The target is chemotaxis protein CheA from Aquisphaera.

Target sequence: MAVSDANSDMFREMFFEEARELLETLDSGLSGDGPPGDSPKRWDPVYRAAHSLKGAAAMVGLAGISQQALAMEKALGQLRTGAAAWGAEISQSLGGQRARLVELIDDEEKRFRAP

Starting minibinder: RRRRRERRRRRGRRRGERERREALRLFVEFFEVLFGTAYDEDYIERAILEVVDNDLDDDEIVEIFGPPVSDDPEDARDYVVLFVRMLQKFLRR

Co-folded model of the target and the binder:
């Protein structure tokens, strides 16, 4: 029996519960004018949520989700350092990335819980 | 062996010792791959019980598992805390 099958059952259940919380943080942070505050550091909690989602997805072998979270982490990293500023183009891009991430996670969760 | 006496603990406590041991073993294997650090299974089992029975902050969790050997200690700390919190939630269900 492969180790990945045992990991799939236990850690995937753990992942989907954690992913729900992390997605809420991403959704809240990407709403409107972004997170509260007036410096690039205001993006730290949103950046860390993407960072955590990348790691958790990798831990449970969900490479597609991890890759999408990595893409968001990189974009949020630019906001966090001040290399990019929040605006229409970045908001639209991150909004699309979040939507794709939600779709990937929903698809995997449906597959995990299917009879 | 105590199926009738466990009626008050139908959820997370129904995860028997075998499931806990399996979760612990998988966690240790993944953690060693991620950080390249070998942990003693008896120590990790005691550490998991400590986390499950208490509401520890991030510093306390890192202290229990020890500092990871890493060139990026903040990143390693983030994942130690993440994985312990995920396991804690799983074991409490």
């Amino acid at each position: 029996m492969a180790v990945s099958d045992a990991n799939s059952d236990m850690f995937r259940e753990m992942f989907f519960e954690e992913a729900r919380e992390l997605l809420e943080t991403l959704d809240s942070g990407l709403s409107g004018d972004g997170p509260p505050g007036d410096s690039p550091k205001r993006w730290d909690p949103v950046y860390r949520a993407a960072h955590s989602l990348k790691g958790a997805a990798a831990m449970v072998g969900l490479a597609g989700i991890s890759q999408q979270a990595l893409a968001m982490e990189k974009a949020l990293g630019q906001l966090r350092t001040g290399a990019a500023a929040w605006g229409a183009e970045i908001s639209q891009s991150l909004g699309g990335q979040r939507a794709r991430l939600v779709e990937l996670i929903d698809d995997e969760e449906k597959r995990f819980r299917a009879p | 062996r105590r199926r009738r006496r466990e009626r008050r603990r139908r959820r997370g406590r129904r995860r028997g010792e075998r499931e806990r041991r399996e979760a612990l073993r998988l966690f240790v294997e993944f953690f060693e791959v991620l950080f390249g650090t070998a942990y003693d299974e008896d120590y990790i089992e005691r550490a998991i019980l400590e986390v499950v029975d208490n509401d520890l902050d991030d510093d306390e969790i890192v202290e229990i598992f020890g500092p990871p050997v890493s060139d990026d200690p903040e990143d390693a700390r983030d994942y130690v805390v993440l994985f312990v919190r995920m396991l804690q939630k799983f074991l409490r269900r």

All structures and binding effects described here are predicted by computation, and none has been measured.

## Round 1: Leucine at 90

What do R15K and F90L do to the starting binder? Predicted affinity is lower. Binder F90, on helix 4, rests against target M10 and M14, while binder R15 has no steady partner. The variant cannot be placed reliably, perhaps because it lacks that ring. The starting design remains the current lead.

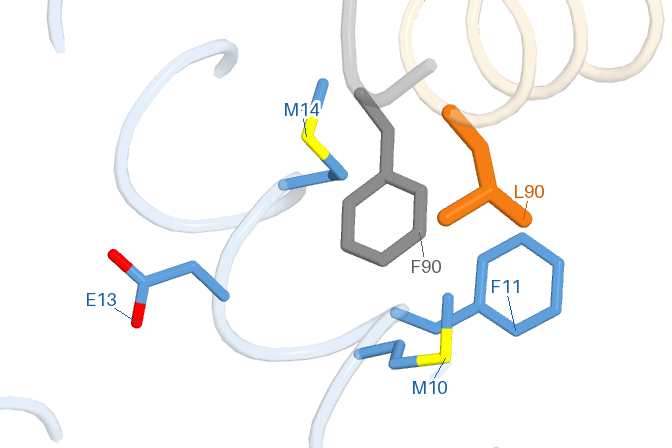
F90L beside target M10, F11, E13 and M14, with the old side chain gray, the new one orange and target residues blue. The close-ups each come from a single predicted structure, whose polar contacts are dashed; a bond that most other predictions lack is treated as absent in the text.

## Round 2: Rings on helix 4

How do L87F and F90Y fare? Predicted affinity is much higher, making this the current lead. Binder L87 only grazes target M14, whereas F87 lies against both M10 and M14. Binder Y90 keeps those methionines and adds target E13, and binder D78 gains a hydrogen bond to target H51. Flexible methionines mold well around aromatic rings, which may explain the gain, though neither edit is tested alone.

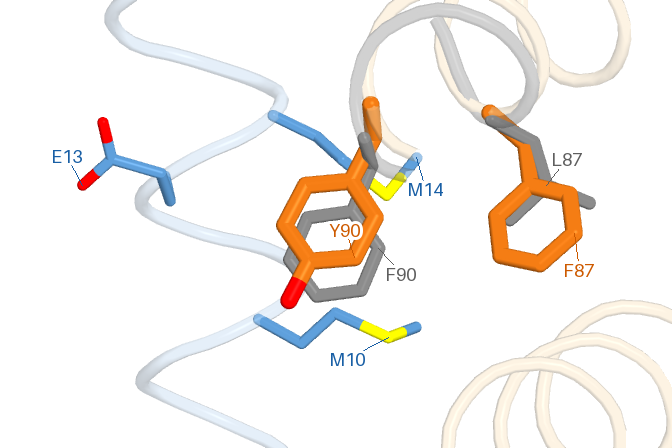
F90Y and L87F with target M10, E13 and M14.

## Round 3: Two valines

What about F35V and Y90V? The calculation strongly disfavors them and yields no reliable binding geometry. Binder F35 has no steady target contact here, so suspicion falls on position 90, where valine is probably too short to cover target M10, E13 and M14.

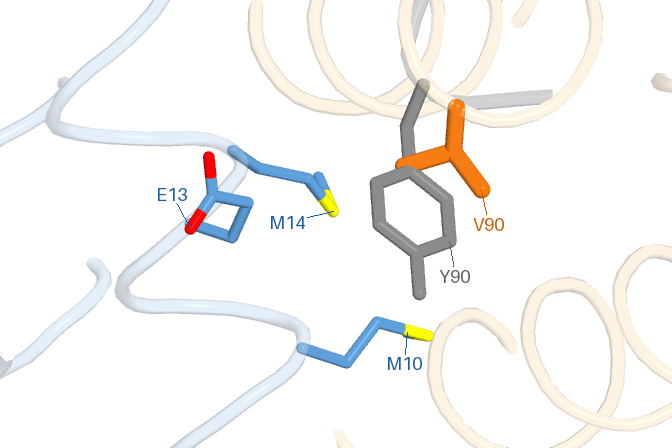
Y90V, laid onto the earlier design's pose, with target M10, E13 and M14.

## Round 4: Positions 26 and 30

What happens with L26A and F30H on helix 1? The pair is computed to be favorable and joins the current lead. Shrinking binder position 26 gives up target N7 but keeps M10. Binder H30 touches target F11 as the phenylalanine did, and trades packing against target M59 for a hydrogen bond to its backbone. A compact polar ring may suit a spot offering both greasy surface and exposed backbone.

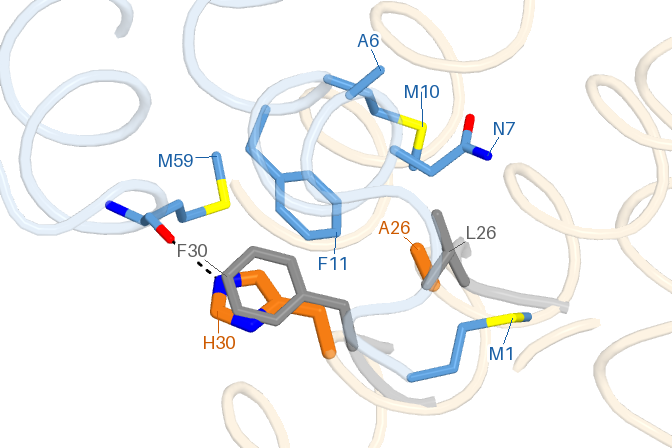
F30H and L26A with target M1, A6, N7, M10, F11 and M59.

## Round 5: Positions 83 and 87

Do F83Y and F87L help? No, predicted affinity is lower. Binder Y83 hydrogen-bonds to the backbone of target G55 and keeps M59, but leaves F11 and M14. Binder L87 loses target M10 and only brushes M14. The new bond apparently cannot repay the lost hydrophobic packing.

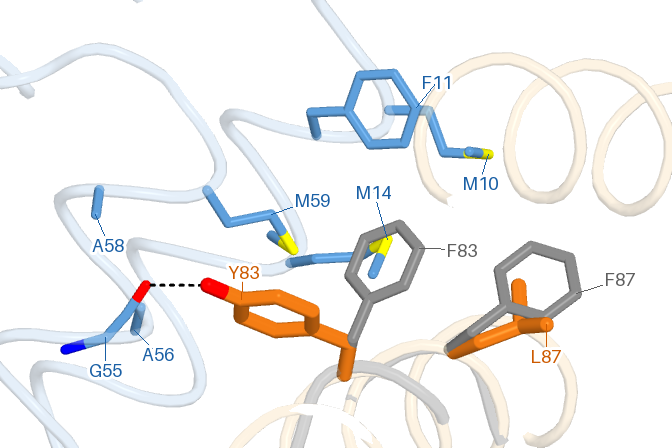
F83Y and F87L with target M10, F11, M14, G55 and M59.

## Round 6: Along helix 1

How does the binder respond to R7Q, A26F, H30Y and L34M? Predicted affinity is far lower. Binder position 7 stays off the interface, 26 shifts from target M10 to N7, and 34 nearly lets go of target M59. Binder Y30 keeps the histidine's contacts and adds packing with target V3 and M59. The bulkier rings may keep the helix from seating well.

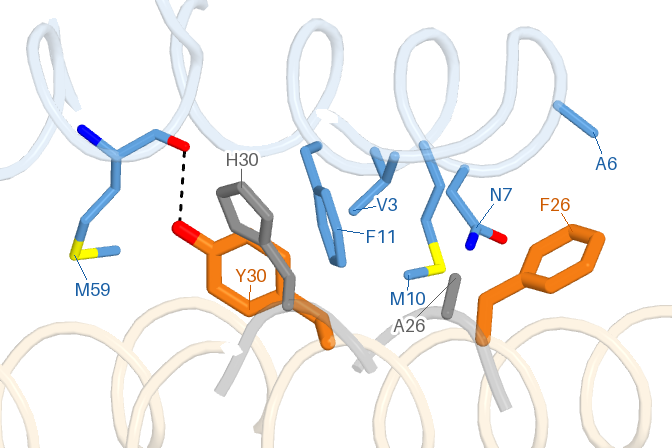
H30Y and A26F with target V3, N7, M10, F11 and M59.

## Round 7: Methionine at 90

What comes of E22V and Y90M? They are computed to be unfavorable. Binder position 22 skims target N7 either way, while M90 holds target M10 and M14 but loses E13. Together with the leucine and valine results, this suggests that position 90 prefers a ring.

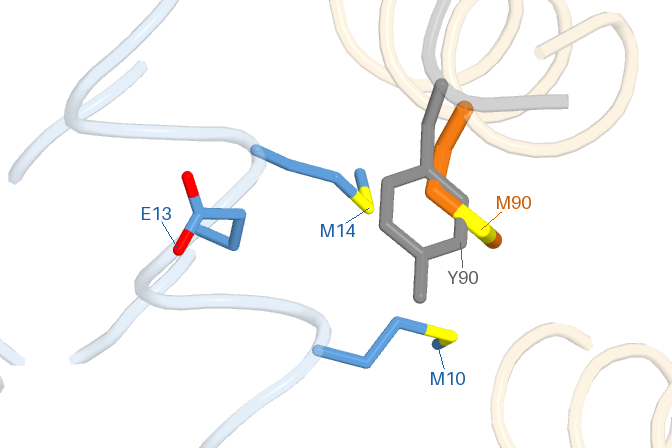
Y90M with target M10, E13 and M14.

## Round 8: Changing polarity

Are R1K, R2M, L34Q and K89L an improvement? They are strongly disfavored by the calculation, and the binder's placement becomes uncertain. Its first two residues have no steady contacts to lose. Likelier causes are removing binder K89's salt bridges to target E18 and E21, and putting a polar amide where binder L34 meets target M59.

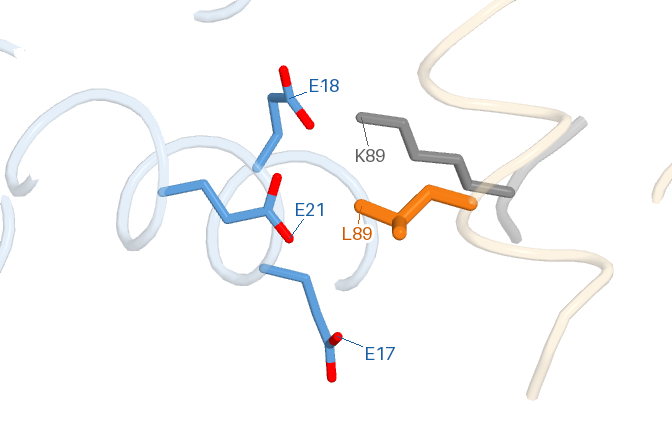
K89L with target E17, E18 and E21.

## Round 9: Smaller side chains

What follows from R1S, R2A, Y79N and V81A? Predicted affinity is about the same, so the current lead stands. Of these binder residues, only Y79 steadily engages the target. Asparagine there keeps target M59 but drops the hydrogen bonds to H51 and K54 and the packing against H51 and G55. The contacts do not explain why this costs so little.

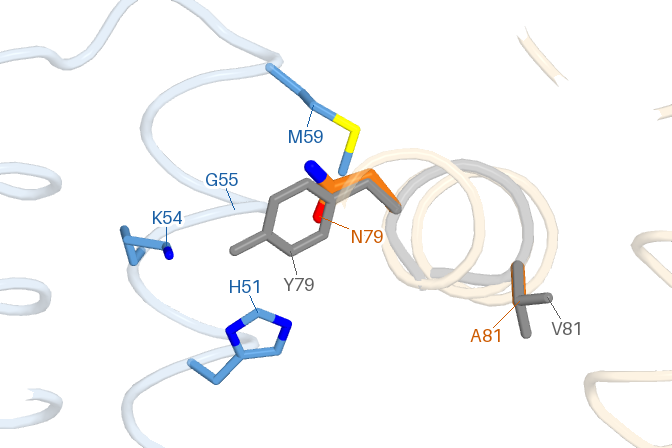
Y79N and V81A with target H51, K54, G55 and M59.

## Round 10: Scattered edits

How do R11L, T37V, V69I and D78E fare? The calculation favors them, and all are carried forward. Only binder position 78 touches the target, where glutamate keeps the hydrogen bond to H51 without aspartate's packing. Elsewhere, binder F27 and F35 now reach target M14 and M59 respectively, and binder D75 swaps a salt bridge with target K54 for a hydrogen bond to H51. The binder may be settling differently, but no single edit can claim the credit.

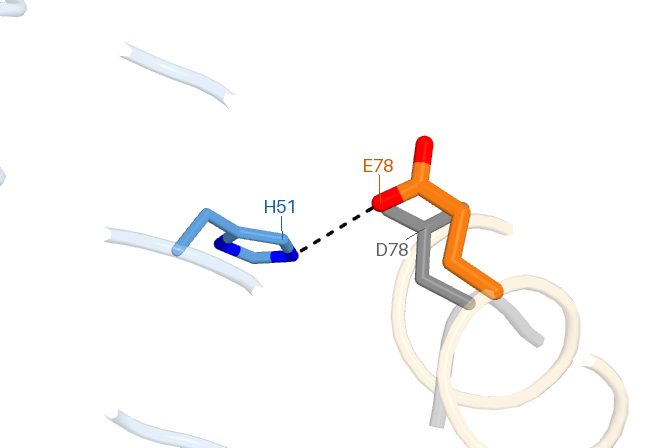
D78E with target H51.

## Round 11: Toward the C-terminus

What about L82V, F87W, K89M and R93E? Predicted affinity is much lower, with no dependable model of the complex. In the current lead, binder L82 nestles among target E18, S52, A56 and M59, and binder F87 covers target M10 and M14. Resizing them may spoil the fit. The other edits remove positive charges paired with target E13, E18 and E21, and binder E93 could repel that acidic patch.

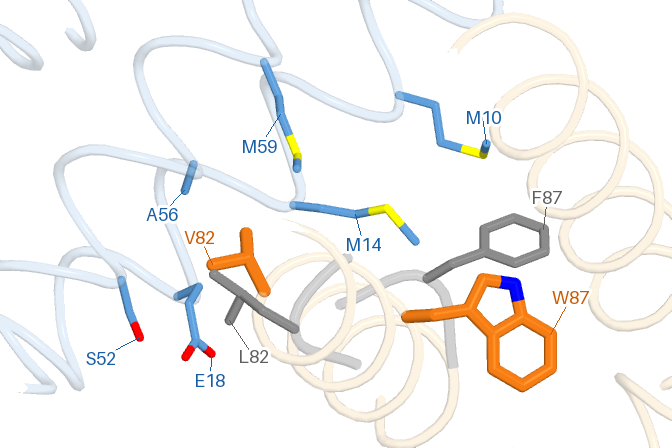
L82V and F87W with target M10, M14, E18, S52, A56 and M59.

## Round 12: Positions 58 and 84

Do D58E and V84A matter? Yes, they are computed to be highly unfavorable. Neither binder position has a steady target contact before or after, so contacts offer no explanation. One possibility is that trimming V84 weakens the internal support for helix 4.

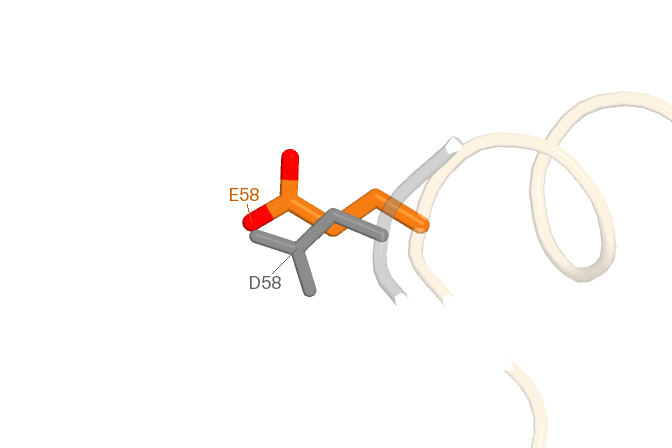
D58E, with no target residue close enough to draw.

## Round 13: Two asparagines

What do H30N and E78N bring? Predicted affinity is far lower. Binder N30 keeps target F11 but abandons the M59 backbone, instead touching V3 and hydrogen-bonding to S4. Binder N78 loses the bond to target H51, and binder F27, F35 and L82 lose their methionine contacts. New contacts near the target's N-terminus seem a poor substitute.

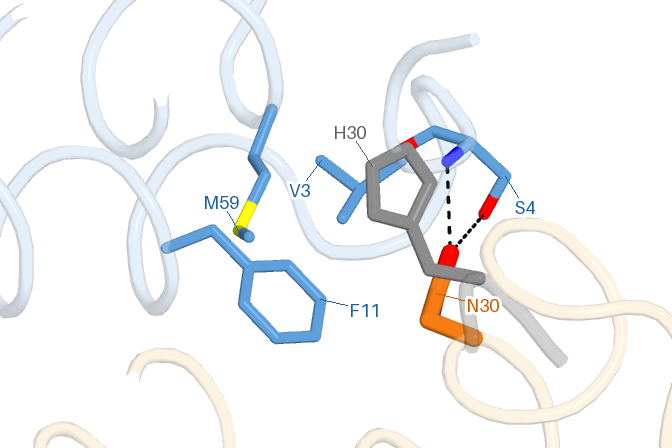
H30N with target V3, S4, F11 and M59.

## Round 14: Redistributing rings

How does the binder take D75Y, F83I, K89Y and R93W? The set is heavily disfavored by the calculation, and no trustworthy pose emerges. Rings replace the charged groups that bond with target H51, E18, E21 and E13, while binder position 83 loses its ring against target F11, M14 and M59. Aromatics probably belong opposite the target's hydrophobic surface instead.

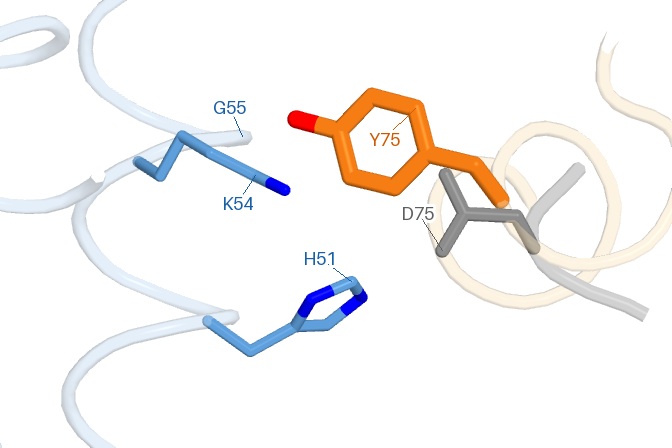
D75Y with target H51, K54 and G55.

## Round 15: Shape and charge

What happens with F35S, L82I, F87L and K89E? Predicted affinity is much lower, and the binding geometry is unresolved. The binder gives up rings that touch target M59, M10 and M14, and changes the branching of its well-surrounded L82. Binder E89 would also be expected to repel target E18 and E21, the lysine's partners.

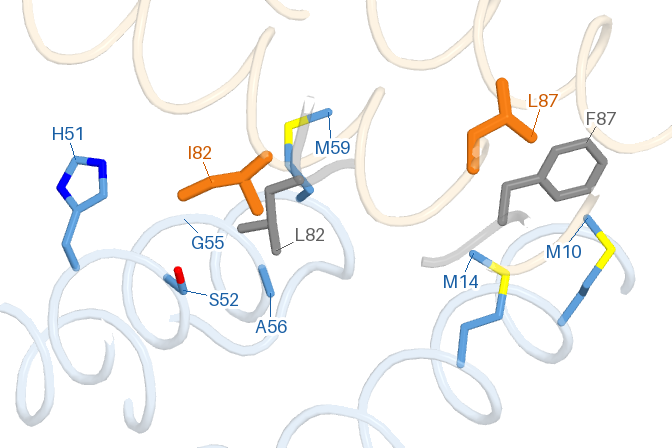
L82I and F87L with target M10, M14, S52, A56 and M59.

## Round 16: Related side chains

Do E29D, F35L, F83Y and M86I help? No, they are computed to be very unfavorable. Binder position 29 loses a faint touch on target N7, 35 loses target M59, and 86 exchanges target A56 for M59. Binder Y83 again leaves target F11 and M14 for the G55 backbone, suggesting that its hydroxyl draws the ring away from useful packing.

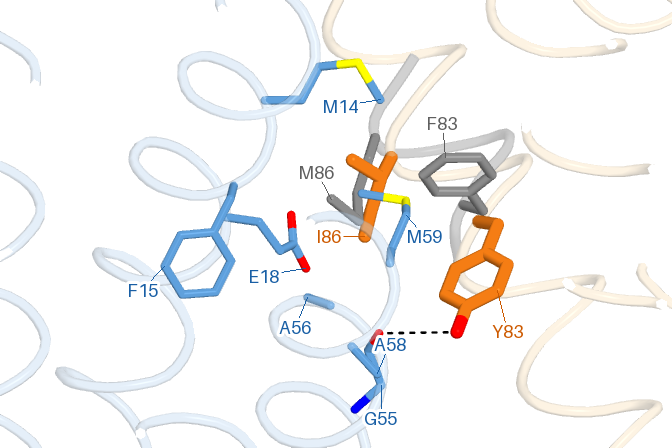
M86I and F83Y with target M14, E18, G55, A56 and M59.

## What CheA wants from a binder

The best design comes from round 10, with predicted affinity far higher than at the start. It carries R11L, L26A, F30H, T37V, V69I, D78E, L87F and F90Y.

Final sequence: RRRRRERRRRLGRRRGERERREALRAFVEHFEVLFGVAYDEDYIERAILEVVDNDLDDDEIVEIFGPPISDDPEDAREYVVLFVRMFQKYLRR

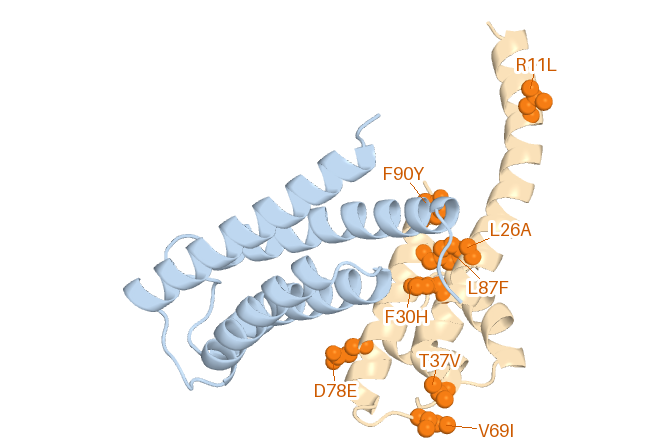
The final complex, with the target pale blue, the binder pale orange and side chains that differ from the start as orange spheres.

The predictions favor broad hydrophobic coverage of target M10, F11, M14 and M59. Binder helix 4 supplies the rings of F83, F87 and Y90 and the nonpolar chains of L82 and M86. Helix 1 adds F27, L34 and F35, along with a small A26 and an H30 that bonds to the target backbone. Around this core, the favored design sets positive K89 and R93 against target E18, E21 and E13, and the binder's acidic D75 and E78 against target H51. Binder Y79 appears replaceable despite its contacts.

The calculations argue against nonaromatic residues at binder position 90, leucine at 87, tyrosine at 83 and losing the positive charge at 89, and they show that edits off the interface can be costly. Because every round combines edits, each of these single-position preferences remains an inference.